Reshaping a nanobody against a Eubacteriales regulator

The target is a predicted transcriptional regulator from Eubacteriales, possibly a single domain of the full protein. The binder is a nanobody of 121 residues.

Target sequence: MGENTIGDSEYKLMELIWEYAPIASGELSNMCEMIHGWKKTTVYTMLKRLADKGFIRNEKSMITFIVGREQMQQQQSEELVTKNFKGSLPMFVNAFLGNGKKMSKEDAARLIDMIEEHTEE

Starting nanobody: QVQLQESGGGLVQPGGSLRLSCAASGRTVSTDVASWFRQAPGKEREFVATANGDSGRTFYADSVQGRFTVSRDNAKNTVYLQMNSLKPEDTAVYYCAIRDSYGSYSNSVYWGQGTQVTVSS

In silico complex, binder last:
Amino acid sequence: MGENTIGDSEYKLMELIWEYAPIASGELSNMCEMIHGWKKTTVYTMLKRLADKGFIRNEKSMITFIVGREQMQQQQSEELVTKNFKGSLPMFVNAFLGNGKKMSKEDAARLIDMIEEHTEE
Amino acid sequence: QVQLQESGGGLVQPGGSLRLSCAASGRTVSTDVASWFRQAPGKEREFVATANGDSGRTFYADSVQGRFTVSRDNAKNTVYLQMNSLKPEDTAVYYCAIRDSYGSYSNSVYWGQGTQVTVSS
Repeated sequence: MGENTIGDSEYKLMELIWEYAPIASGELSNMCEMIHGWKKTTVYTMLKRLADKGFIRNEKSMITFIVGREQMQQQQSEELVTKNFKGSLPMFVNAFLGNGKKMSKEDAARLIDMIEEHTEE
Repeated sequence: QVQLQESGGGLVQPGGSLRLSCAASGRTVSTDVASWFRQAPGKEREFVATANGDSGRTFYADSVQGRFTVSRDNAKNTVYLQMNSLKPEDTAVYYCAIRDSYGSYSNSVYWGQGTQVTVSS
């Protein structure tokens, strides 16, 4: 089963959609030109691609999102761990900390709490 | 249950002003994305403005830039559209739309019933 992920440019477009939707595709295109320098044809192609992938809905030029930011962050995070770290969260965390980084005691405690909340019984 | 009630529409002469209100119940809209759309008879719904209450960012359609301003009164849980220098082409039913600013897992967009604005000499 192929995973429904997006590239960097599509993610930048989704950030604007999450920020401003509901919004017209024409206004979103103008915004993308001003912010990212993208041509309108590129933006419309990306919008069609995102709609075909089920991330957004484009109805009579009104853009709304189907996949929210938290859901996309979860999907992208799962993809990263699966493909680059063999599905191992400990491997991912070890790599993140492996250059001598230290996390604050507050962050460590919060992370431990989060891990315990998501642990199978 | 979330409900939105637009008000403040009416008949006004060209060059006049109106302030539309979108009063919400069932959720606090202080950090929500508030958007305004309009629809003239026989035309597709047109984007007017959007304001993200969390980030403070706003964006306006080119046709209303400089004439319309979105604001909100958090004590009254109400979003406003101040419309100045009104033109006959601004004649439409105006709708407000409200949603969560972060773009969480679900995209629950709440719409009002609309309020008529007529600009005519």

Numbering runs sequentially along each chain and follows no antibody scheme. The site centres on the target's stretch from W18 to M34, where a short loop around P22 links helical segments. Beside it lie the target's strand residues M62, T64 and F65, and a helix bearing R69 and E70.

All structures and binding effects here come from computation, not from observation. Each step makes one or more swaps in the running best, which at first is the starting nanobody.

Does S101→L + Y105→M give the target a stronger partner than the running best? In the binder's CDR3 loop, S101 grazes target W18 and R69, while Y105 rests on target E70 and Q71. No, the predicted partner is weaker. The variant has no reliable modelled pose, and neither swap can be blamed alone.

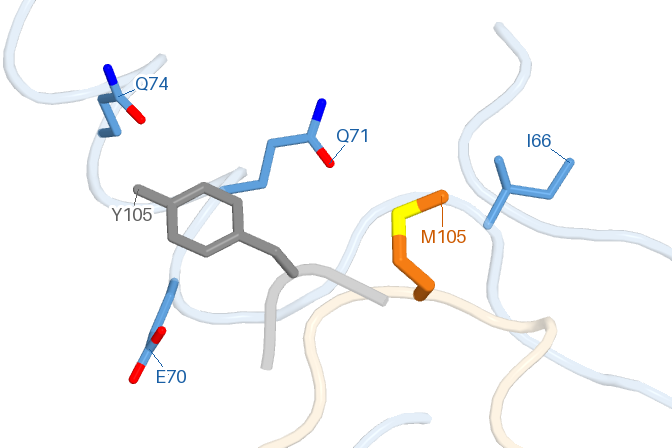
Y105→M, laid onto the earlier pose, with the old side chain gray, the new one orange and target I66, E70, Q71 and Q74 blue. Dashes in these pictures mark polar contacts in a single prediction; the discussion ignores those that don't recur across predictions.

Does S55→T, at a CDR2 serine that hydrogen-bonds to target E19, tend to improve or spoil binding? It tends to spoil predicted binding, and the pose becomes uncertain. Threonine keeps the hydroxyl, so its extra methyl group may be awkward here.

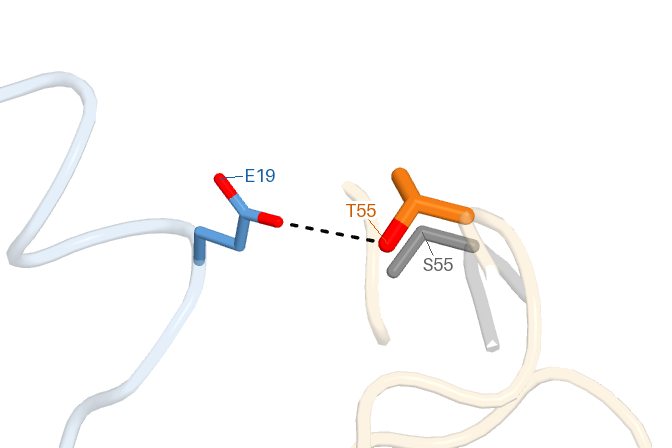
S55→T beside target E19.

Would Y102→R cost the nanobody its grip? This CDR3 tyrosine lies against target R69 and E70, with a hydrogen bond to Q73 and a backbone one to R69. No, the modelled grip tightens, and this becomes the running best. Arginine keeps only the backbone bond, while binder R99 gains contact with target A21 and binder N107 bonds to the backbone of target I66. A positive charge near target E70 may help, though no salt bridge appears in this pose.

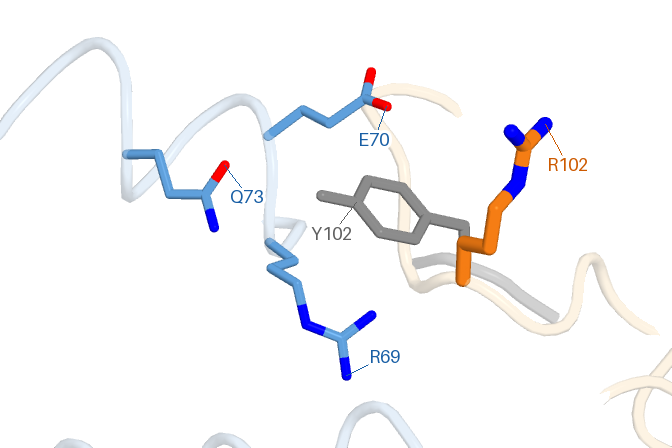
Y102→R with target R69, E70 and Q73.

Does S55→Y, replacing the serine bonded to target E19, lose or gain affinity? It loses a great deal of predicted affinity. No trustworthy pose emerges, but a bulky ring probably cannot put its hydroxyl where serine does.

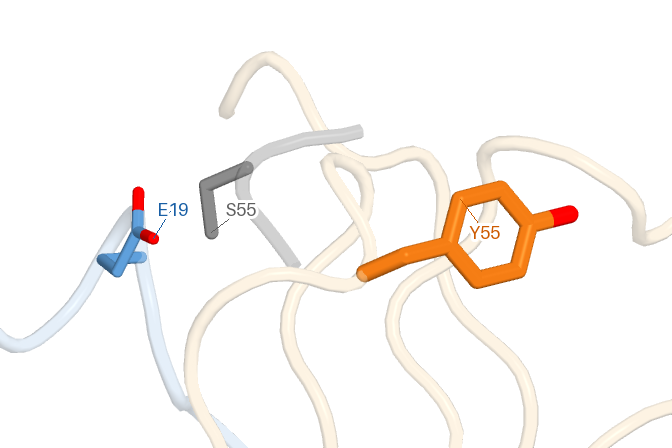
S55→Y beside target E19.

Does S104→T, at a CDR3 residue resting on target E70, make a stronger partner? No, it is computed to make a weaker one. Threonine only brushes E70, and the recently gained contacts with target A21 and I66 disappear, although binder F59 now reaches target I23. The branched side chain may nudge CDR3 out of position.

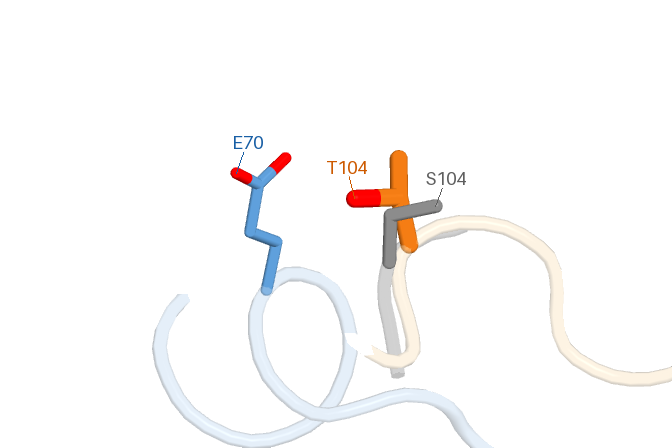
S104→T next to target E70.

Is V109→T, where the CDR3 valine sits against target P22, likely to improve or spoil binding? It is predicted to spoil it, leaving no dependable pose. The two side chains are similar in shape, so the likely cost is a polar hydroxyl facing the nonpolar proline ring.

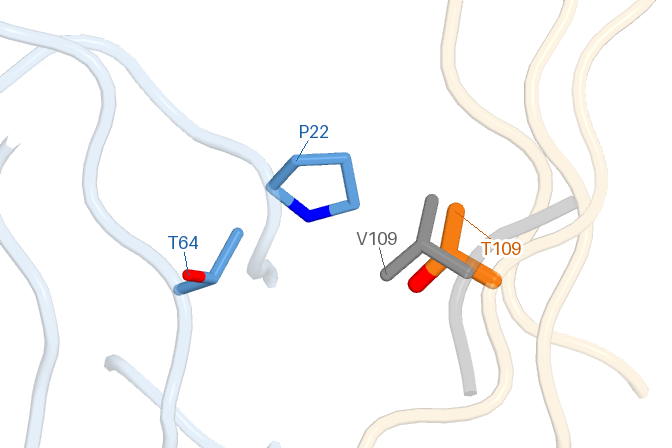
V109→T with target P22 and T64.

If T50→Y were made, would the grip loosen? This CDR2 threonine touches target Y20 and hydrogen-bonds to its backbone. Yes, the predicted grip loosens sharply. The variant cannot be placed with confidence; tyrosine is probably too long for a position so close to the target's main chain.

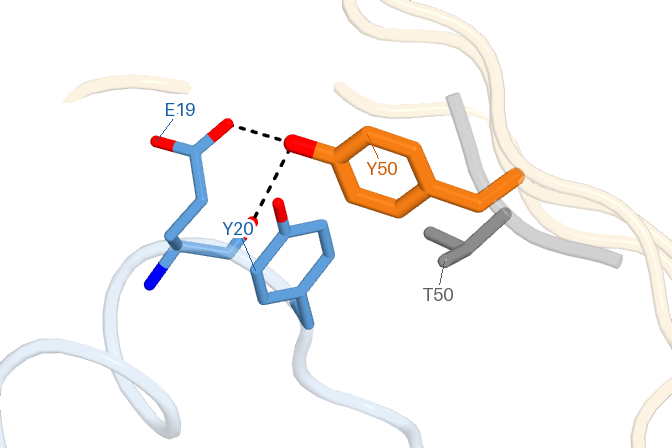
T50→Y with target E19 and Y20.

Does R57→K + Y105→A lose or gain affinity relative to the running best? Binder R57, in CDR2, currently leans on target Y20, and binder Y105 touches target E70 and Q71 and hydrogen-bonds to Q74. It gains predicted affinity, and both swaps are carried forward. Lysine lies against target E19 and Y20, alanine makes no lasting contact, and binder R102 forms a salt bridge with target E70. Binder N107 lets go of target F65 and I66. Lysine may fit better, or losing the ring may let CDR3 resettle, but the effects cannot be separated.

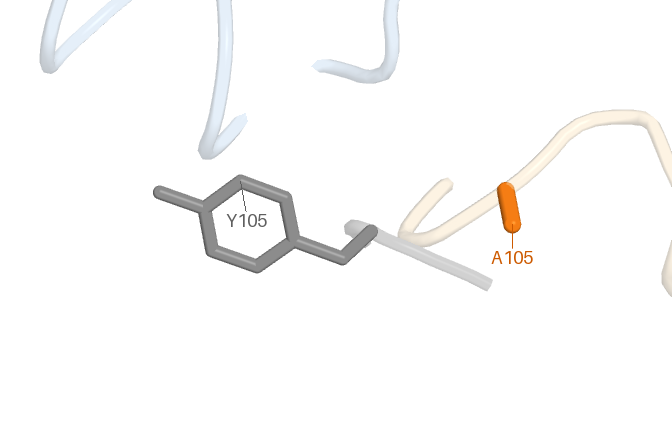
Y105→A, with the old binder laid onto the new pose and no target residue near enough to draw.

Does R99→K give the target a stronger partner? This CDR3 arginine hydrogen-bonds to the backbone of target W18 and A21 and rests on F65. No, the predicted partner is far weaker. Lysine bonds to the backbone of target W18 and E19 and touches A21, while binder S35 loses target P22 and binder F47 loses target I23. New contacts elsewhere do not compensate. Since the charge is unchanged, arginine's broad, flat tip with its several hydrogen-bond donors is probably what matters.

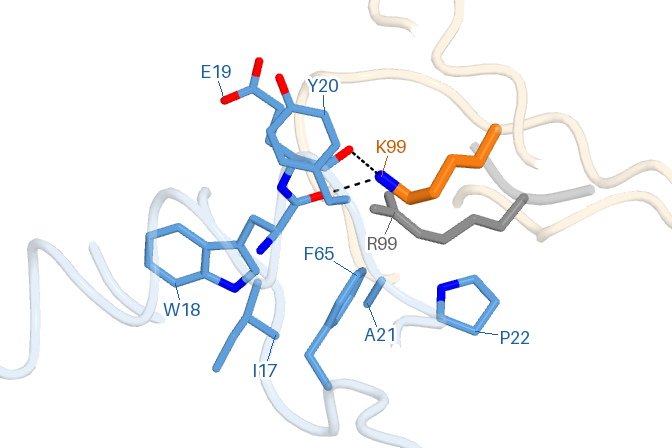
R99→K among target residues I17 to P22 and F65.

Does S55→N, which puts an amide in place of the hydroxyl bonded to target E19, improve or spoil binding? It tends to spoil modelled binding. Asparagine still bonds to E19, but binder N52 and K57 lose contacts with that glutamate. Keeping one bond seems insufficient when a larger side chain disturbs its neighbours.

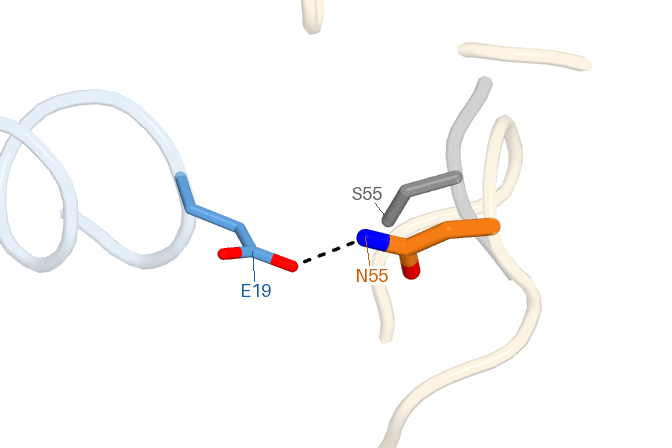
S55→N beside target E19.

Would R102→Y, restoring tyrosine where arginine pairs with target E70, loosen the grip? Yes, the computed grip loosens greatly, and no reliable pose remains. The lost charge attraction is a plausible cause, and it agrees with the earlier step at this position.

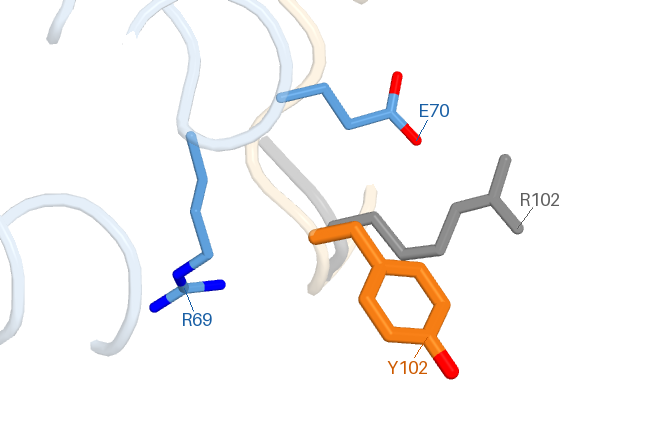
R102→Y with target R69 and E70.

Does V109→F, at a valine that now only grazes target P22, lose or gain affinity? It is predicted to lose affinity. The ring reaches target P22, T64 and F65, and binder R99 adds a bond to the backbone of target E19, but binder K57 slips off E19. The added bulk may shift how the nanobody sits, so extra contact need not mean a better fit.

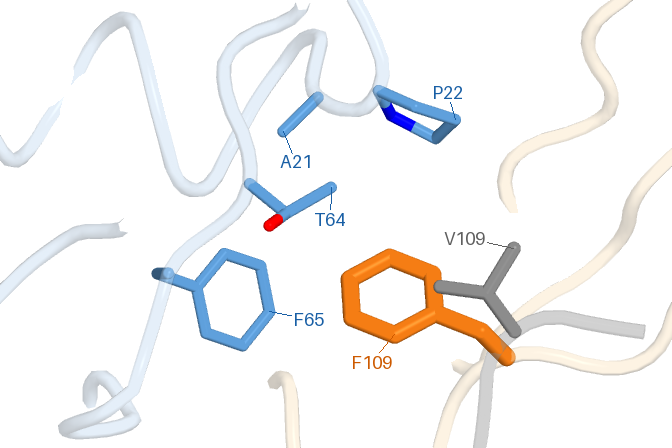
V109→F with target A21, P22, T64 and F65.

Does F59→L make a stronger partner, given that this CDR2 ring spans target Y20, E27, M31 and M34? No, the prediction is a roughly equivalent one, and the running best keeps F59. Leucine touches target Y20, I23 and M31, while the hydrogen bonds from binder S35 and T50 and the salt bridge from binder R102 drop out. Another hydrophobic side chain seems acceptable, though the contacts do not explain why those losses cost so little.

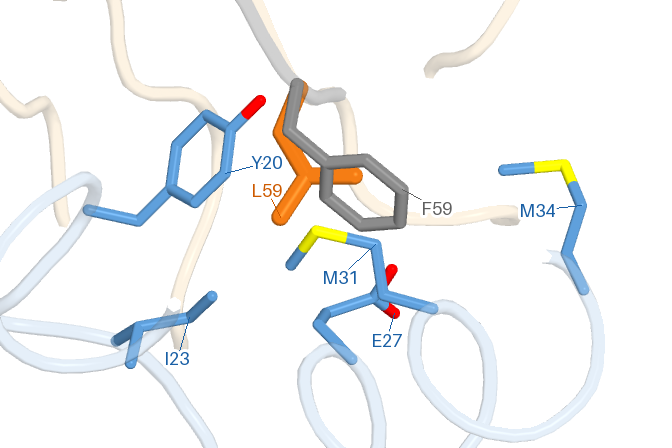
F59→L with target Y20, I23, E27, M31 and M34.

Does K57→G, at the lysine lying along target E19 and Y20, tend to improve or spoil binding? It is expected to spoil it. Glycine hardly reaches either residue, and binder N52 loses a hydrogen bond to E19. A long side chain probably helps cover and organise this patch.

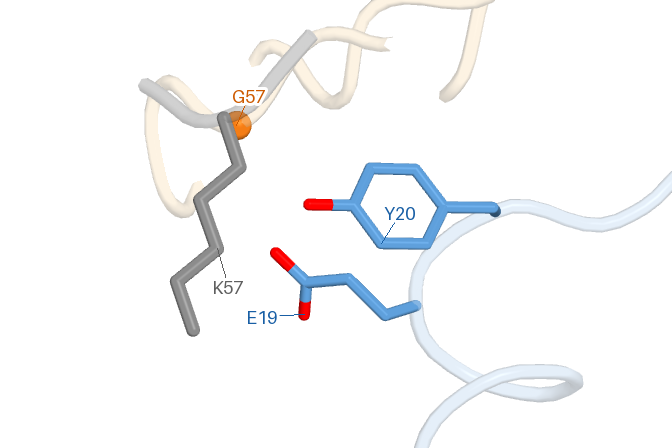
K57→G with target E19 and Y20.

If N107→G were made, at a CDR3 asparagine that now just brushes the target's R57, would the nanobody lose grip? No, its predicted grip tightens, and the swap is kept. Glycine skims target T64 and F65, binder F37 gains contact with target I23, and binder G103 forms a backbone-to-backbone hydrogen bond with target E70, while the salt bridge from binder R102 is lost. Glycine's flexibility may let the loop settle more comfortably.

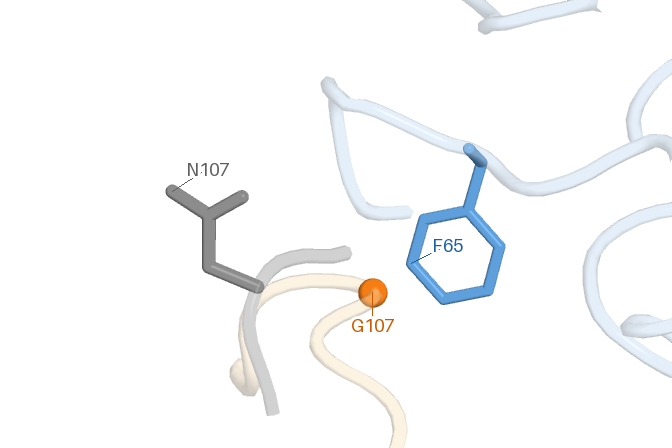
N107→G near target F65, with the old binder laid onto the new pose.

Does T58→I, at a CDR2 residue in only glancing contact with target Y20, lose or gain affinity? Neither gain nor loss is predicted, so T58 stays. Isoleucine touches Y20 just as lightly, suggesting that this side chain contributes little to the interface.

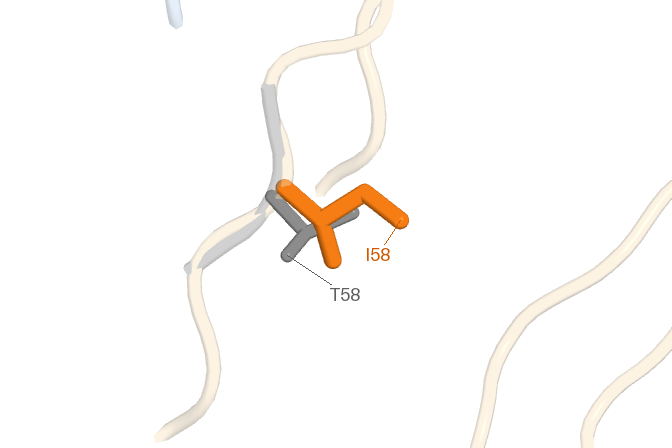
T58→I, with no target residue close enough to draw.

Does S108→Q, at a CDR3 serine with no steady hold on the target, make a stronger partner? Yes, it is computed to be stronger, and it becomes the running best. Glutamine makes no lasting target contact either, so the contacts leave this gain unexplained.

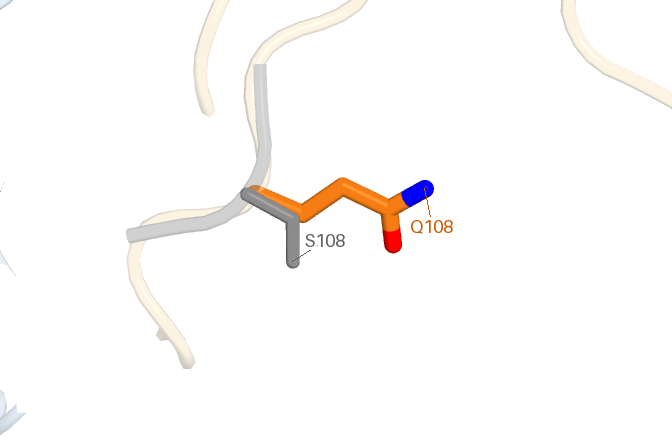
S108→Q, with no target residue within drawing range.

Does K57→R + G107→N improve or spoil binding? Binder K57 rests on target E19 and Y20, and binder G107 grazes target F65. The pair badly spoils predicted binding. Yet arginine keeps both contacts and adds a salt bridge to E19, while asparagine touches F65 and bonds to its backbone. These contacts do not account for the loss. Reduced loop flexibility is one possibility, but neither swap is isolated here.

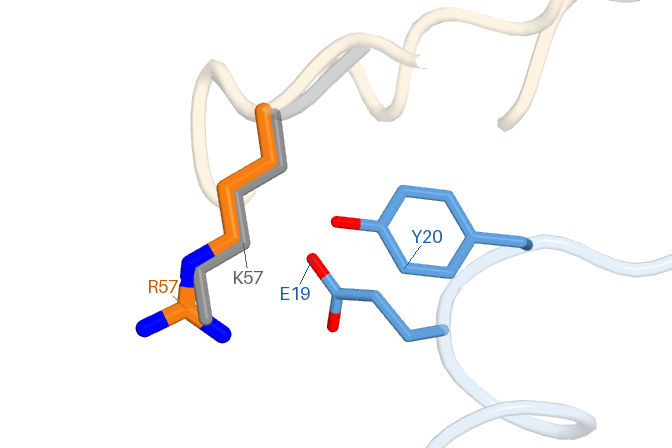
K57→R with target E19 and Y20.

The overall best design carries R57→K + Y102→R + Y105→A + N107→G + S108→Q. It is predicted to bind far better than the starting nanobody, and its interface is modelled with confidence.

Final nanobody: QVQLQESGGGLVQPGGSLRLSCAASGRTVSTDVASWFRQAPGKEREFVATANGDSGKTFYADSVQGRFTVSRDNAKNTVYLQMNSLKPEDTAVYYCAIRDSRGSASGQVYWGQGTQVTVSS

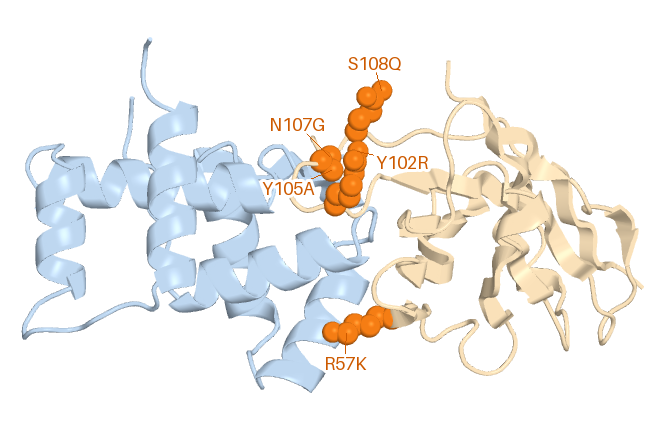
The whole final complex, with the target pale blue, the binder pale orange and the side chains that differ from the start as orange spheres.

The predictions favor a binder that hydrogen-bonds to the target's backbone from W18 to P22, using small hydroxyl residues at binder S35 and T50 and arginine at binder position 99. Around these, binder F37, F47, V109 and W111 cover a largely nonpolar surface including target P22, I23, A24 and M62. Binder position 59 takes phenylalanine or leucine against target Y20 and M31. Target E19 is best met by binder N52, a small S55 and a long K57 together. Binder S35, F37, F47, N52 and W111 are never varied, so their roles rest on modelled contacts alone.

In CDR3, the predictions favor arginine over tyrosine at 102, serine at 104, glycine at 107 and, for unclear reasons, glutamine at 108, with the backbone of G103 meeting target E70. Alanine at 105 is supported only alongside lysine at 57. They argue against enlarging binder positions 50 and 55, using lysine at 99, removing the side chain at 57, and making 109 polar or bulky. On this target, they tend to favor preserving the fit of neighbouring residues over adding contacts at a single position.